Side-chain swaps in a minibinder against a response regulatory domain

The target is a response regulatory domain-containing protein.

Target sequence: MEKLNIICVDDQREVLSAVLKDLAPLNDFFHVEDCESADEALELMDELDAEGEFIALVISDHVMPGKTGVELLTDISQDPRFTQTKKVLLTGQATHQDTIAAINRARIESYFEKPWKADALLTTARSLITEYVFDMGLDYQPWTDILDNGVVFRRLR

Starting binder sequence: SAAVERYRATAKRAVEGLQGGMPPEGYREILRDIADILANLDAFDEYDRKRAERRLKRARRAVQRKLRAL

Predicted complex (target, then binder):
């Protein structure tokens, strides 16, 4: 059975808890993992890949001790194992020109300014996960109750 | 903390060994380290305990599968 993973990265446990709560509907269908640092996220991605599991989406905070979220998402974008993995940034600096340039360079699919709207985050995650399913040629049918039906409809044409 | 560093290092060693290969005794040493950490989960706070247990059980399954194939 195919296993899709969503990885949430933030050095603050309270923020991780809030993201996990907002993504709770995904838990019935996918594995939602939390990491407290970029290095932990990269270690987990190596572990999941070695097990043959899929990593559909990484949601990362930007400002973290050590490697930043933009640096993490850039590393992911350059890794041939994860070319289709969708990337989302949570940031308090969304309007800063350096951040916008980095978002474009890392091919980050979406960003959210903190604080974010729960329903917007979940909707974006569902859409991006659905794109990943089709990009990877996975069977979407087991997940029709959680995927973004608008994306499914478009991609089946 | 030292406990967190240990479980992460152990999981990392398992992944590296599965990717690059190692002698069967190397895998058995990893399994012993995993068993020891899993027997001593009280060393972790509740949050870290859940994460350590999840990752180490995943690593254990993968290494056991590899050993059976050798």
């Amino acid at each position: 059975m195919e296993k899709l993973n969503i990885i949430c990265v933030d050095d603050q446990r309270e923020v991780l808890s809030a993201v996990l709560k907002d993504l709770a509907p995904l838990n019935d269908f996918f594995h939602v993992e939390d990491c407290e640092s970029a290095d932990e996220a990269l270690e987990l991605m190596d572990e999941l890949d070695a097990e043959g599991e899929f990593i559909a989406l990484v949601i990362s905070d930007h400002v973290m001790p050590g490697k930043t979220g933009v640096e993490l998402l850039t590393d992911i974008s350059q890794d041939p194992r994860f070319t289709q993995t969708k990337k989302v940034l949570l940031t308090g600096q969304a309007t800063h020109q350096d951040t916008i340039a980095a978002i474009n360079r890392a091919r980050i699919e979406s960003y959210f300014e903190k604080p974010w709207k729960a329903d917007a985050l979940l909707t974006t995650a569902r859409s991006l996960i659905t794109e990943y399913v089709f990009d990877m040629g996975l069977d979407y049918q087991p997940w029709t109750d959680i995927l973004d039906n608008g994306v499914v409809f478009r991609r089946l044409r | 903390s030292a406990a967190v560093e240990r479980y992460r290092a152990t999981a990392k060693r398992a992944v590296e060994g599965l990717q690059g290969g190692m002698p069967p005794e190397g895998y058995r040493e990893i399994l012993r380290d995993i068993a020891d950490i899993l027997a001593n989960l009280d060393a972790f706070d509740e949050y870290d305990r859940k994460r350590a247990e999840r990752r180490l059980k995943r690593a254990r399954r993968a290494v056991q599968r590899k050993l059976r194939a050798l």

All structures and binding effects described here are computed, not measured in a laboratory.

For this binder, swapping arginine 55 to tyrosine is predicted to hinder binding. The swap replaces a positive charge on helix 3 with an aromatic ring. Neither this variant nor the starting design, which serves as the reference, can be placed reliably on the target, so no contact explains the loss.

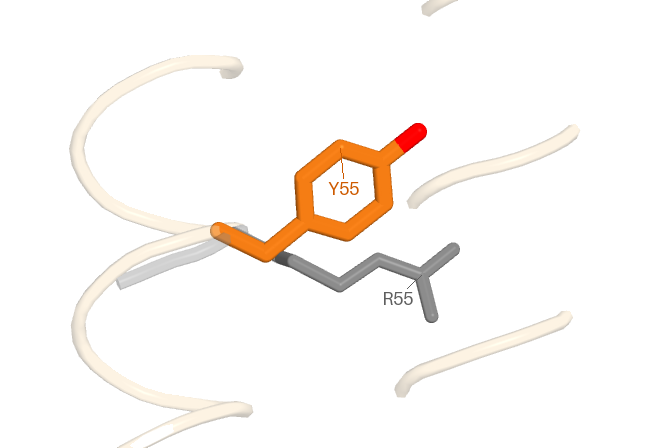
Arginine 55 to tyrosine, with the old binder overlaid on the new pose; in close-ups the old side chain is gray, the new one orange and any target residues blue. Here and below, any dashes link polar atoms that lie close in one sampled model; the text goes by what most predictions agree on, which may be fewer bonds.

Swapping arginine 8 to tyrosine and aspartate 45 to methionine weakens predicted affinity. Helix 1 and a loop of the binder each lose a charged side chain. The binding mode remains uncertain, and the effects of the swaps cannot be separated.

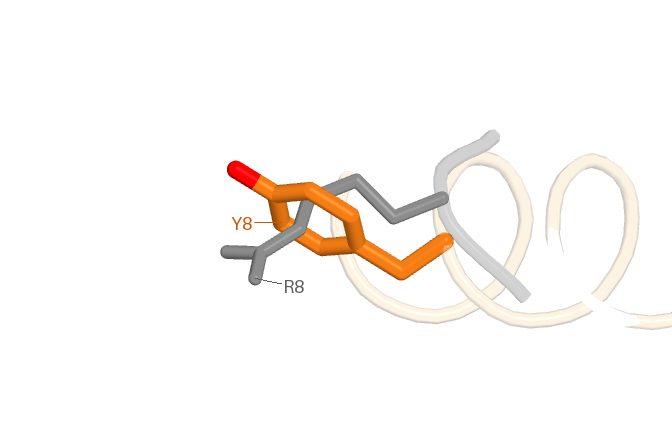
Arginine 8 to tyrosine, with the binders overlaid.

Changing arginine 51 to tyrosine and arginine 55 to valine is expected to lower binding. Helix 3 gives up positive charge and takes on valine, a poor helix former. Either could matter, but there is no dependable model of the complex to consult.

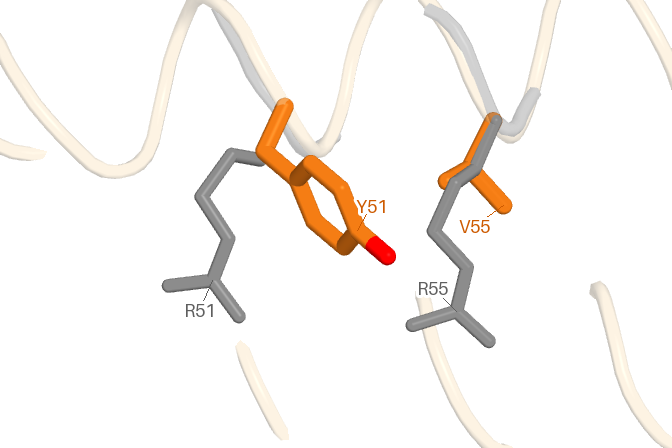
Arginine 51 to tyrosine and arginine 55 to valine, in overlay.

Swapping tyrosine 47 to glutamate and arginine 51 to tyrosine renders the binder about as potent as the reference in the prediction. Helix 3 becomes more acidic, and the binder still has no definite seat on the target. The starting design remains the reference.

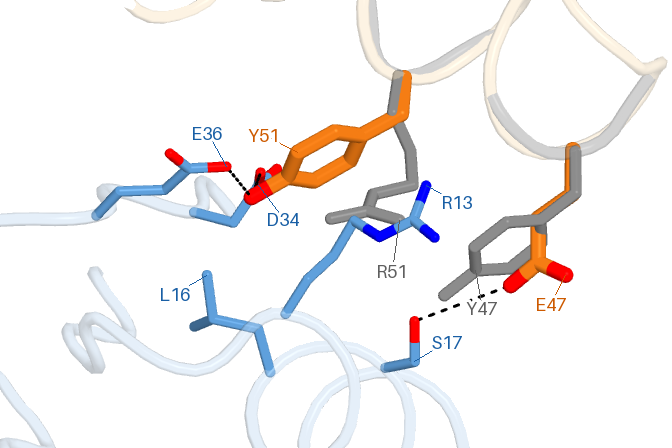
Tyrosine 47 to glutamate and arginine 51 to tyrosine, in overlay, with target Arg13, Asp34 and Glu36.

With arginine 51 changed to glycine, the binder's hold is predicted to loosen. Glycine removes the side chain and may make helix 3 less stable, although the docking is too uncertain to show a cause.

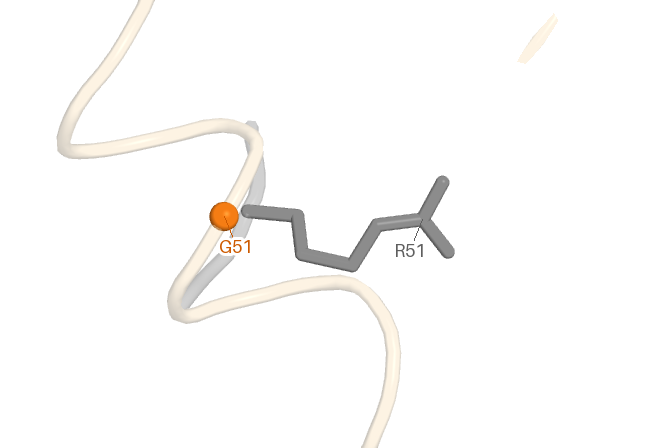
Arginine 51 to glycine, with the binders overlaid.

Modelled binding after swapping arginine 8 to asparagine and tyrosine 47 to leucine is weaker. Helix 1 loses a charge and helix 3 an aromatic ring, with no trustworthy contacts to tell which matters.

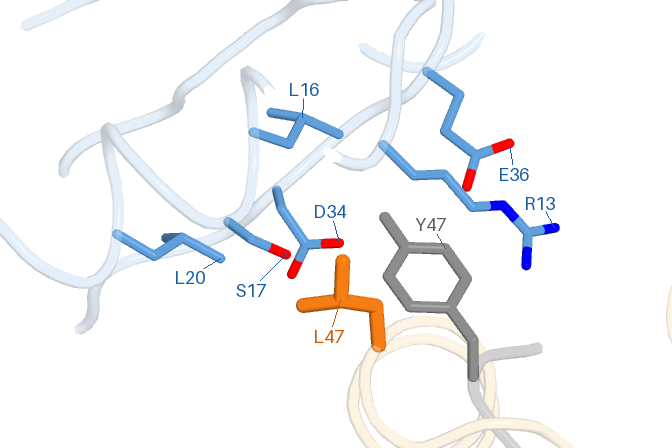
Tyrosine 47 to leucine, with target Arg13, Leu16, Ser17 and Leu20.

For this binder, swapping valine 15 to asparagine and arginine 51 to histidine is computed to hinder binding. A hydrophobic position on helix 1 turns polar, and a long cation on helix 3 becomes a mostly neutral ring. The placement is again unresolved, leaving the cause open.

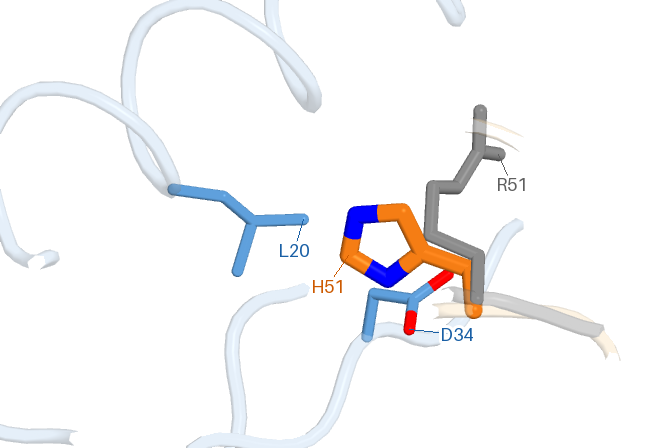
Arginine 51 to histidine, in overlay, with target Leu20 and Asp34.

Swapping lysine 50 to proline greatly improves predicted affinity. The binder now takes a well-defined position, with the arginines of helix 3 facing an acidic surface of the target, yet its Pro50 makes no lasting contact there. The effect is therefore probably indirect. Proline restricts the backbone and is often accommodated near the start of a helix, so it may set the geometry of helix 3 and the preceding loop. This variant becomes the reference, and Pro50 is carried forward.

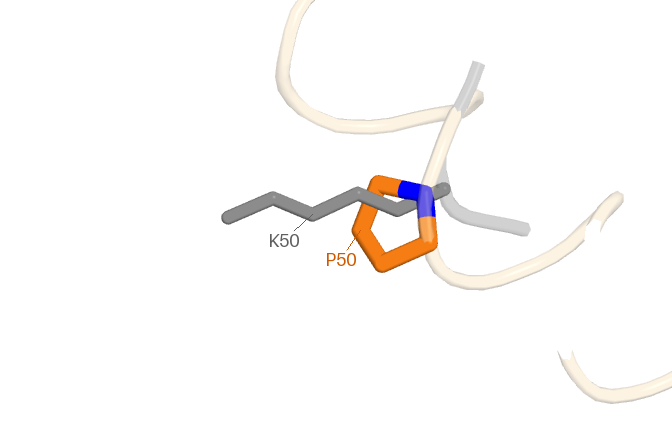
Lysine 50 to proline, with no target residue near enough to draw.

Changing aspartate 45 to glutamate is expected to lower binding sharply. In the reference, this loop aspartate forms a salt bridge with target Arg13, whereas the glutamate finds no stable partner. Binder Arg54 also stops resting against target Glu33. Binder Arg51 gains a salt bridge with target Glu40 and escapes the like charge of Arg13, but this evidently does not compensate. Since the swap preserves charge and adds only a methylene group, the loop seems to need a particular reach.

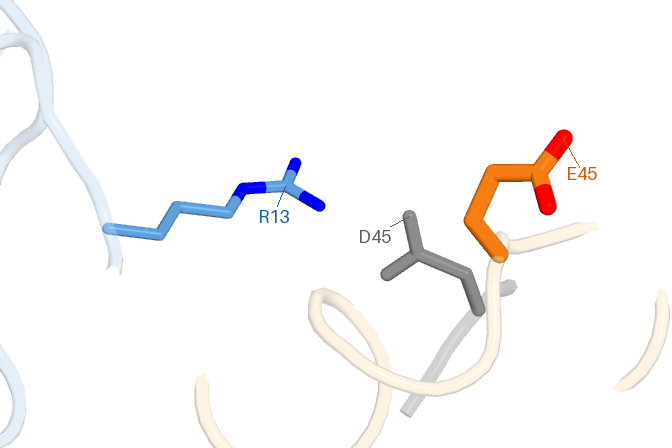
Aspartate 45 to glutamate, with target Arg13.

Swapping arginine 55 to alanine and arginine 61 to methionine, both on helix 3, renders the binder far less potent in the prediction. In the reference, Arg55 forms salt bridges with target Glu33 and Glu40, donates a hydrogen bond to the backbone of Asp34 and lies against Leu44. Alanine has neither the charge nor the length for this, and the binder loses its defined position. Binder Arg61 has no persistent target contact, which makes position 55 the likelier cause, though this variant does not isolate it.

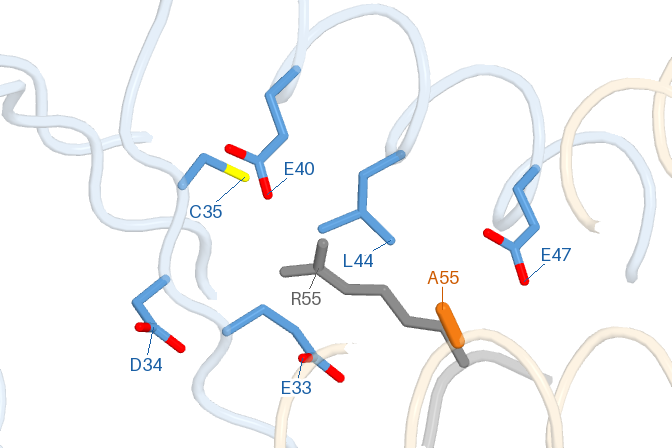
Arginine 55 to alanine, with target Glu33, Asp34, Glu40 and Leu44.

With arginine 55 changed to phenylalanine, the binder's hold is predicted to loosen greatly. No reliable docking remains. A phenyl ring could in principle cover target Leu44, but it offers neither charge nor a hydrogen bond donor to the surrounding acids. This single swap suggests that the polar end of the arginine is central to its role.

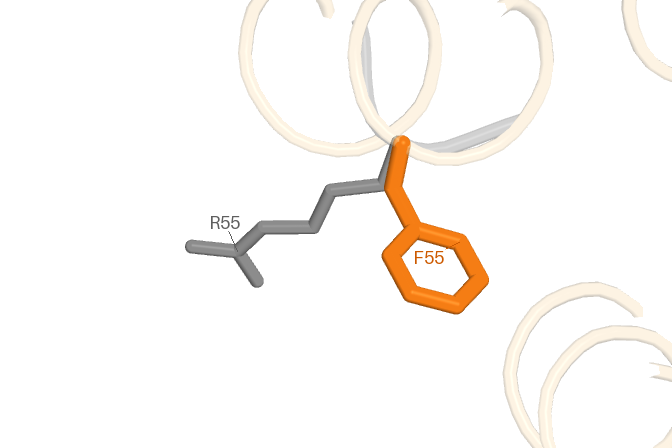
Arginine 55 to phenylalanine, with the binders overlaid.

Computed binding after swapping arginine 54 to lysine and arginine 55 to asparagine is much weaker. In the reference, Arg54 on helix 3 leans on target Glu33 and pairs with its charge, next to the network made by binder Arg55. Lysine keeps the charge but lacks the flat guanidinium group, while asparagine is short and neutral. The complex becomes ill defined, and since losing Arg55 could suffice, the cost of the lysine is unknown.

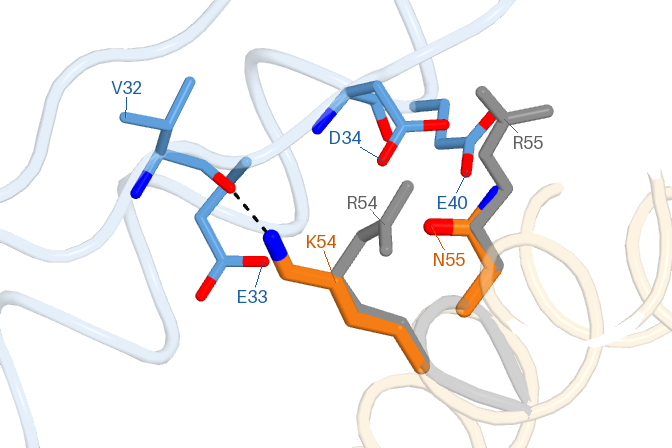
Arginine 54 to lysine and arginine 55 to asparagine, in overlay, with target Glu33, Asp34 and Glu40.

For this binder, swapping arginine 51 to histidine and arginine 58 to lysine is predicted to hinder binding severely. Both sit on helix 3. In the reference, Arg51 forms salt bridges with target Asp34 and Glu36. Binder Arg58 does the same with target Glu33 and Glu51, and lies along Leu48, Glu51 and Glu53. The variant has no settled placement, perhaps because the shorter replacements cannot span these groups, but neither swap can be blamed alone.

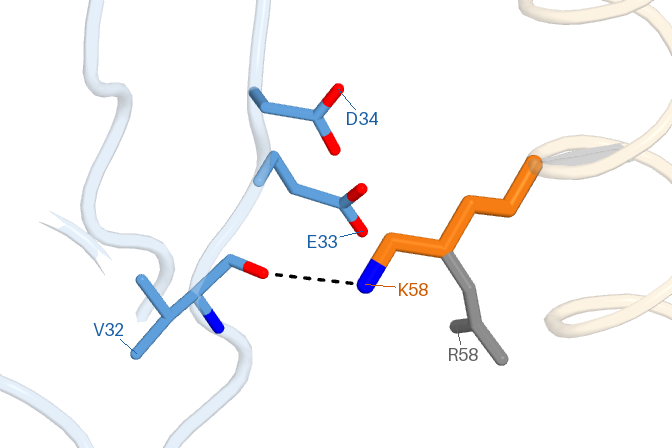
Arginine 58 to lysine, in overlay, with target Val32, Glu33 and Asp34.

Swapping arginine 51 to glycine, this time with Pro50 present, greatly weakens predicted affinity. Glycine cannot pair with target Asp34 and Glu36 or press against Glu36, and the binding mode becomes uncertain. The arginine thus appears worth keeping despite its nearness to the positive charge of target Arg13. Added flexibility in the helix may contribute as well.

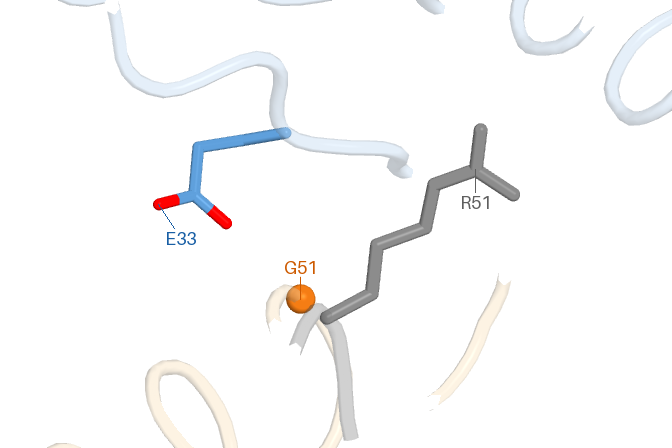
Arginine 51 to glycine, in overlay, with target Glu33.

Changing arginine 8 to proline and arginine 58 to methionine is expected to lower binding steeply. The binder adopts a different pose. Its Arg8 forms a salt bridge with target Glu43 in the reference, whereas Pro8 holds no consistent contact and may distort helix 1. Binder Met58 settles against target Leu44, Glu47 and Leu48 but cannot reproduce the salt bridges to Glu33 and Glu51. Nonpolar contact seems a poor exchange for the lost ion pairs, although the share of each swap is unclear.

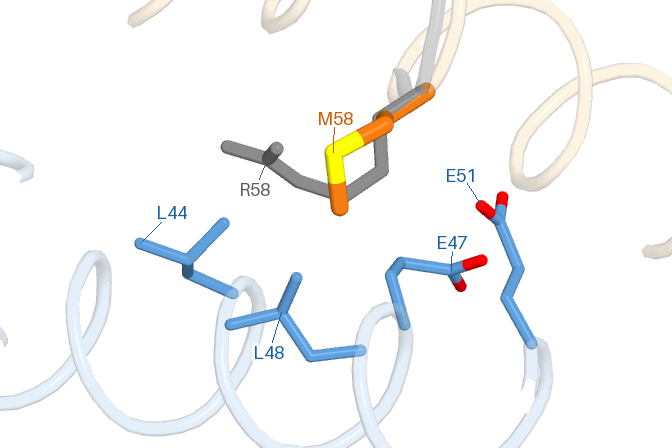
Arginine 58 to methionine, in overlay, with target Leu44, Glu47, Leu48 and Glu51.

Swapping alanine 11 to leucine and arginine 61 to glutamate renders the binder more potent in the prediction. On helix 1, both alanine and leucine touch target Glu47, and the larger leucine may cover more of its aliphatic stem. Position 61 on helix 3 has no regular target partner in either form, though its reversed charge could act within the binder. The gain belongs to the pair, and both swaps pass into the new reference.

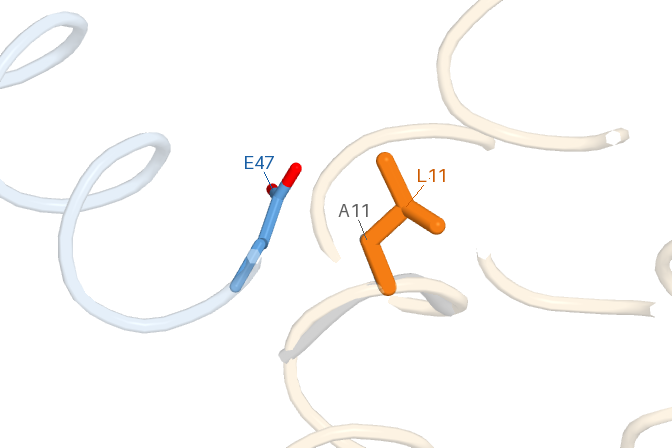
Alanine 11 to leucine, with target Glu47.

With lysine 12 changed to leucine, the binder's hold is expected to loosen. Neither side chain at this helix 1 position stays in touch with the target, so the contacts do not explain the result. The lysine may offer some longer-range attraction to the acidic surface.

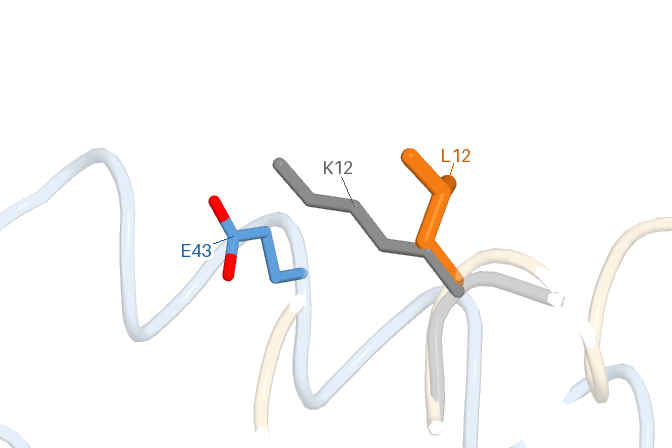
Lysine 12 to leucine, with target Glu43.

Modelled binding after swapping alanine 62 to arginine is much weaker. The arginine keeps the alanine's contact with target Glu51 and adds a salt bridge to Glu53. Elsewhere on helix 3, binder Tyr47 gains contact with target Glu14 and Ser17, and binder Arg54 hydrogen-bonds to the backbone of target Val32. On helix 1, however, Arg8, Leu11 and Val15 part from target Glu43, Glu47 and Asp46, respectively. The bulky residue may tilt the binder, favoring helix 3 at the expense of helix 1.

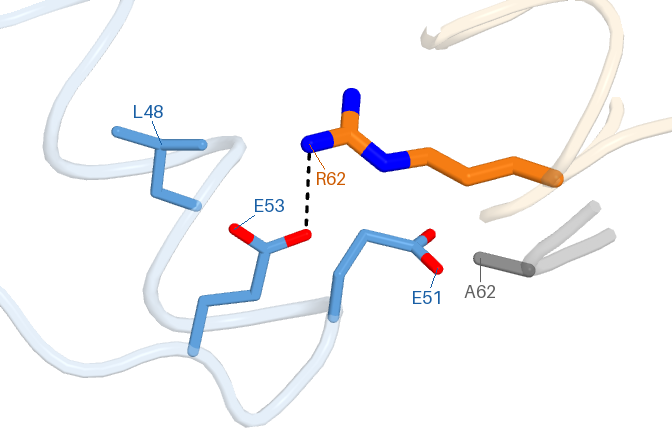
Alanine 62 to arginine, with target Leu48, Glu51 and Glu53.

For this binder, swapping valine 15 to isoleucine and alanine 59 to asparagine is predicted to hinder binding severely. Val15 on helix 1 nestles among target Asp46, Glu47 and Ala50, of which isoleucine retains only Glu47. On helix 3, Ala59 merely grazes target Glu51, while asparagine hydrogen-bonds to Glu47. Binder Arg65 gains a salt bridge with target Glu51, but binder Arg8, Leu11 and Leu18 lose target Glu43, Glu47 and Ala50, respectively. Whichever swap is responsible, the new polar contacts again seem not to repay the loosening of helix 1.

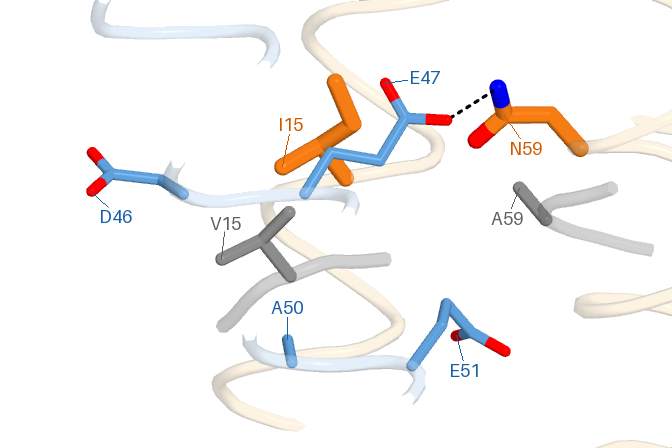
Valine 15 to isoleucine and alanine 59 to asparagine, with target Asp46, Glu47, Ala50 and Glu51.

The best design in the series combines lysine 50 to proline, alanine 11 to leucine and arginine 61 to glutamate. It is predicted to bind far better than the start, and its interface is modelled with confidence.

Final binder sequence: SAAVERYRATLKRAVEGLQGGMPPEGYREILRDIADILANLDAFDEYDRPRAERRLKRAREAVQRKLRAL

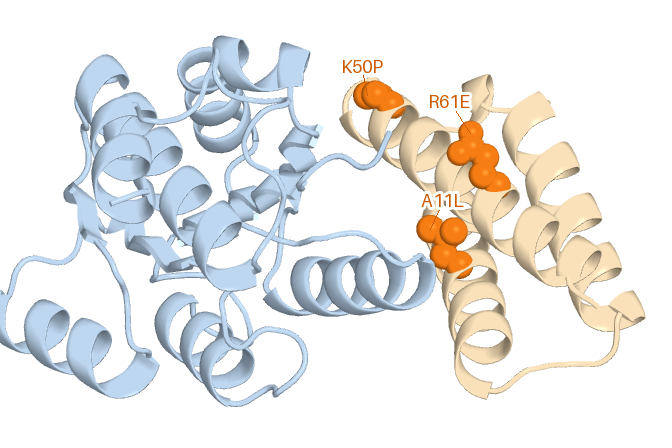
The final complex, with the target pale blue, the binder pale orange and the side chains that differ from the start as orange spheres.

Against this target, the predictions favor arginines at binder positions 51, 54, 55 and 58, which together reach target Glu33, Asp34, Glu36, Glu40 and Glu51 and lie over Leu44 and Leu48. At target Arg13 the charges are reversed: binder Asp45 and Asp48 supply salt bridges, with Tyr47 alongside, and position 45 prefers aspartate to glutamate. Proline at binder position 50 appears to support this arrangement indirectly. On helix 1, the favored design has Arg8 paired with target Glu43, and hydrophobic Leu11, Val15 and Leu18 covering the target patch of Asp46, Glu47 and Ala50.

The predictions argue against shortening or neutralizing the interface arginines, replacing binder Lys12 with leucine, or putting a long side chain such as arginine in place of binder Ala62. They also disfavor extra contacts on helix 3 that come at the cost of the fit of helix 1.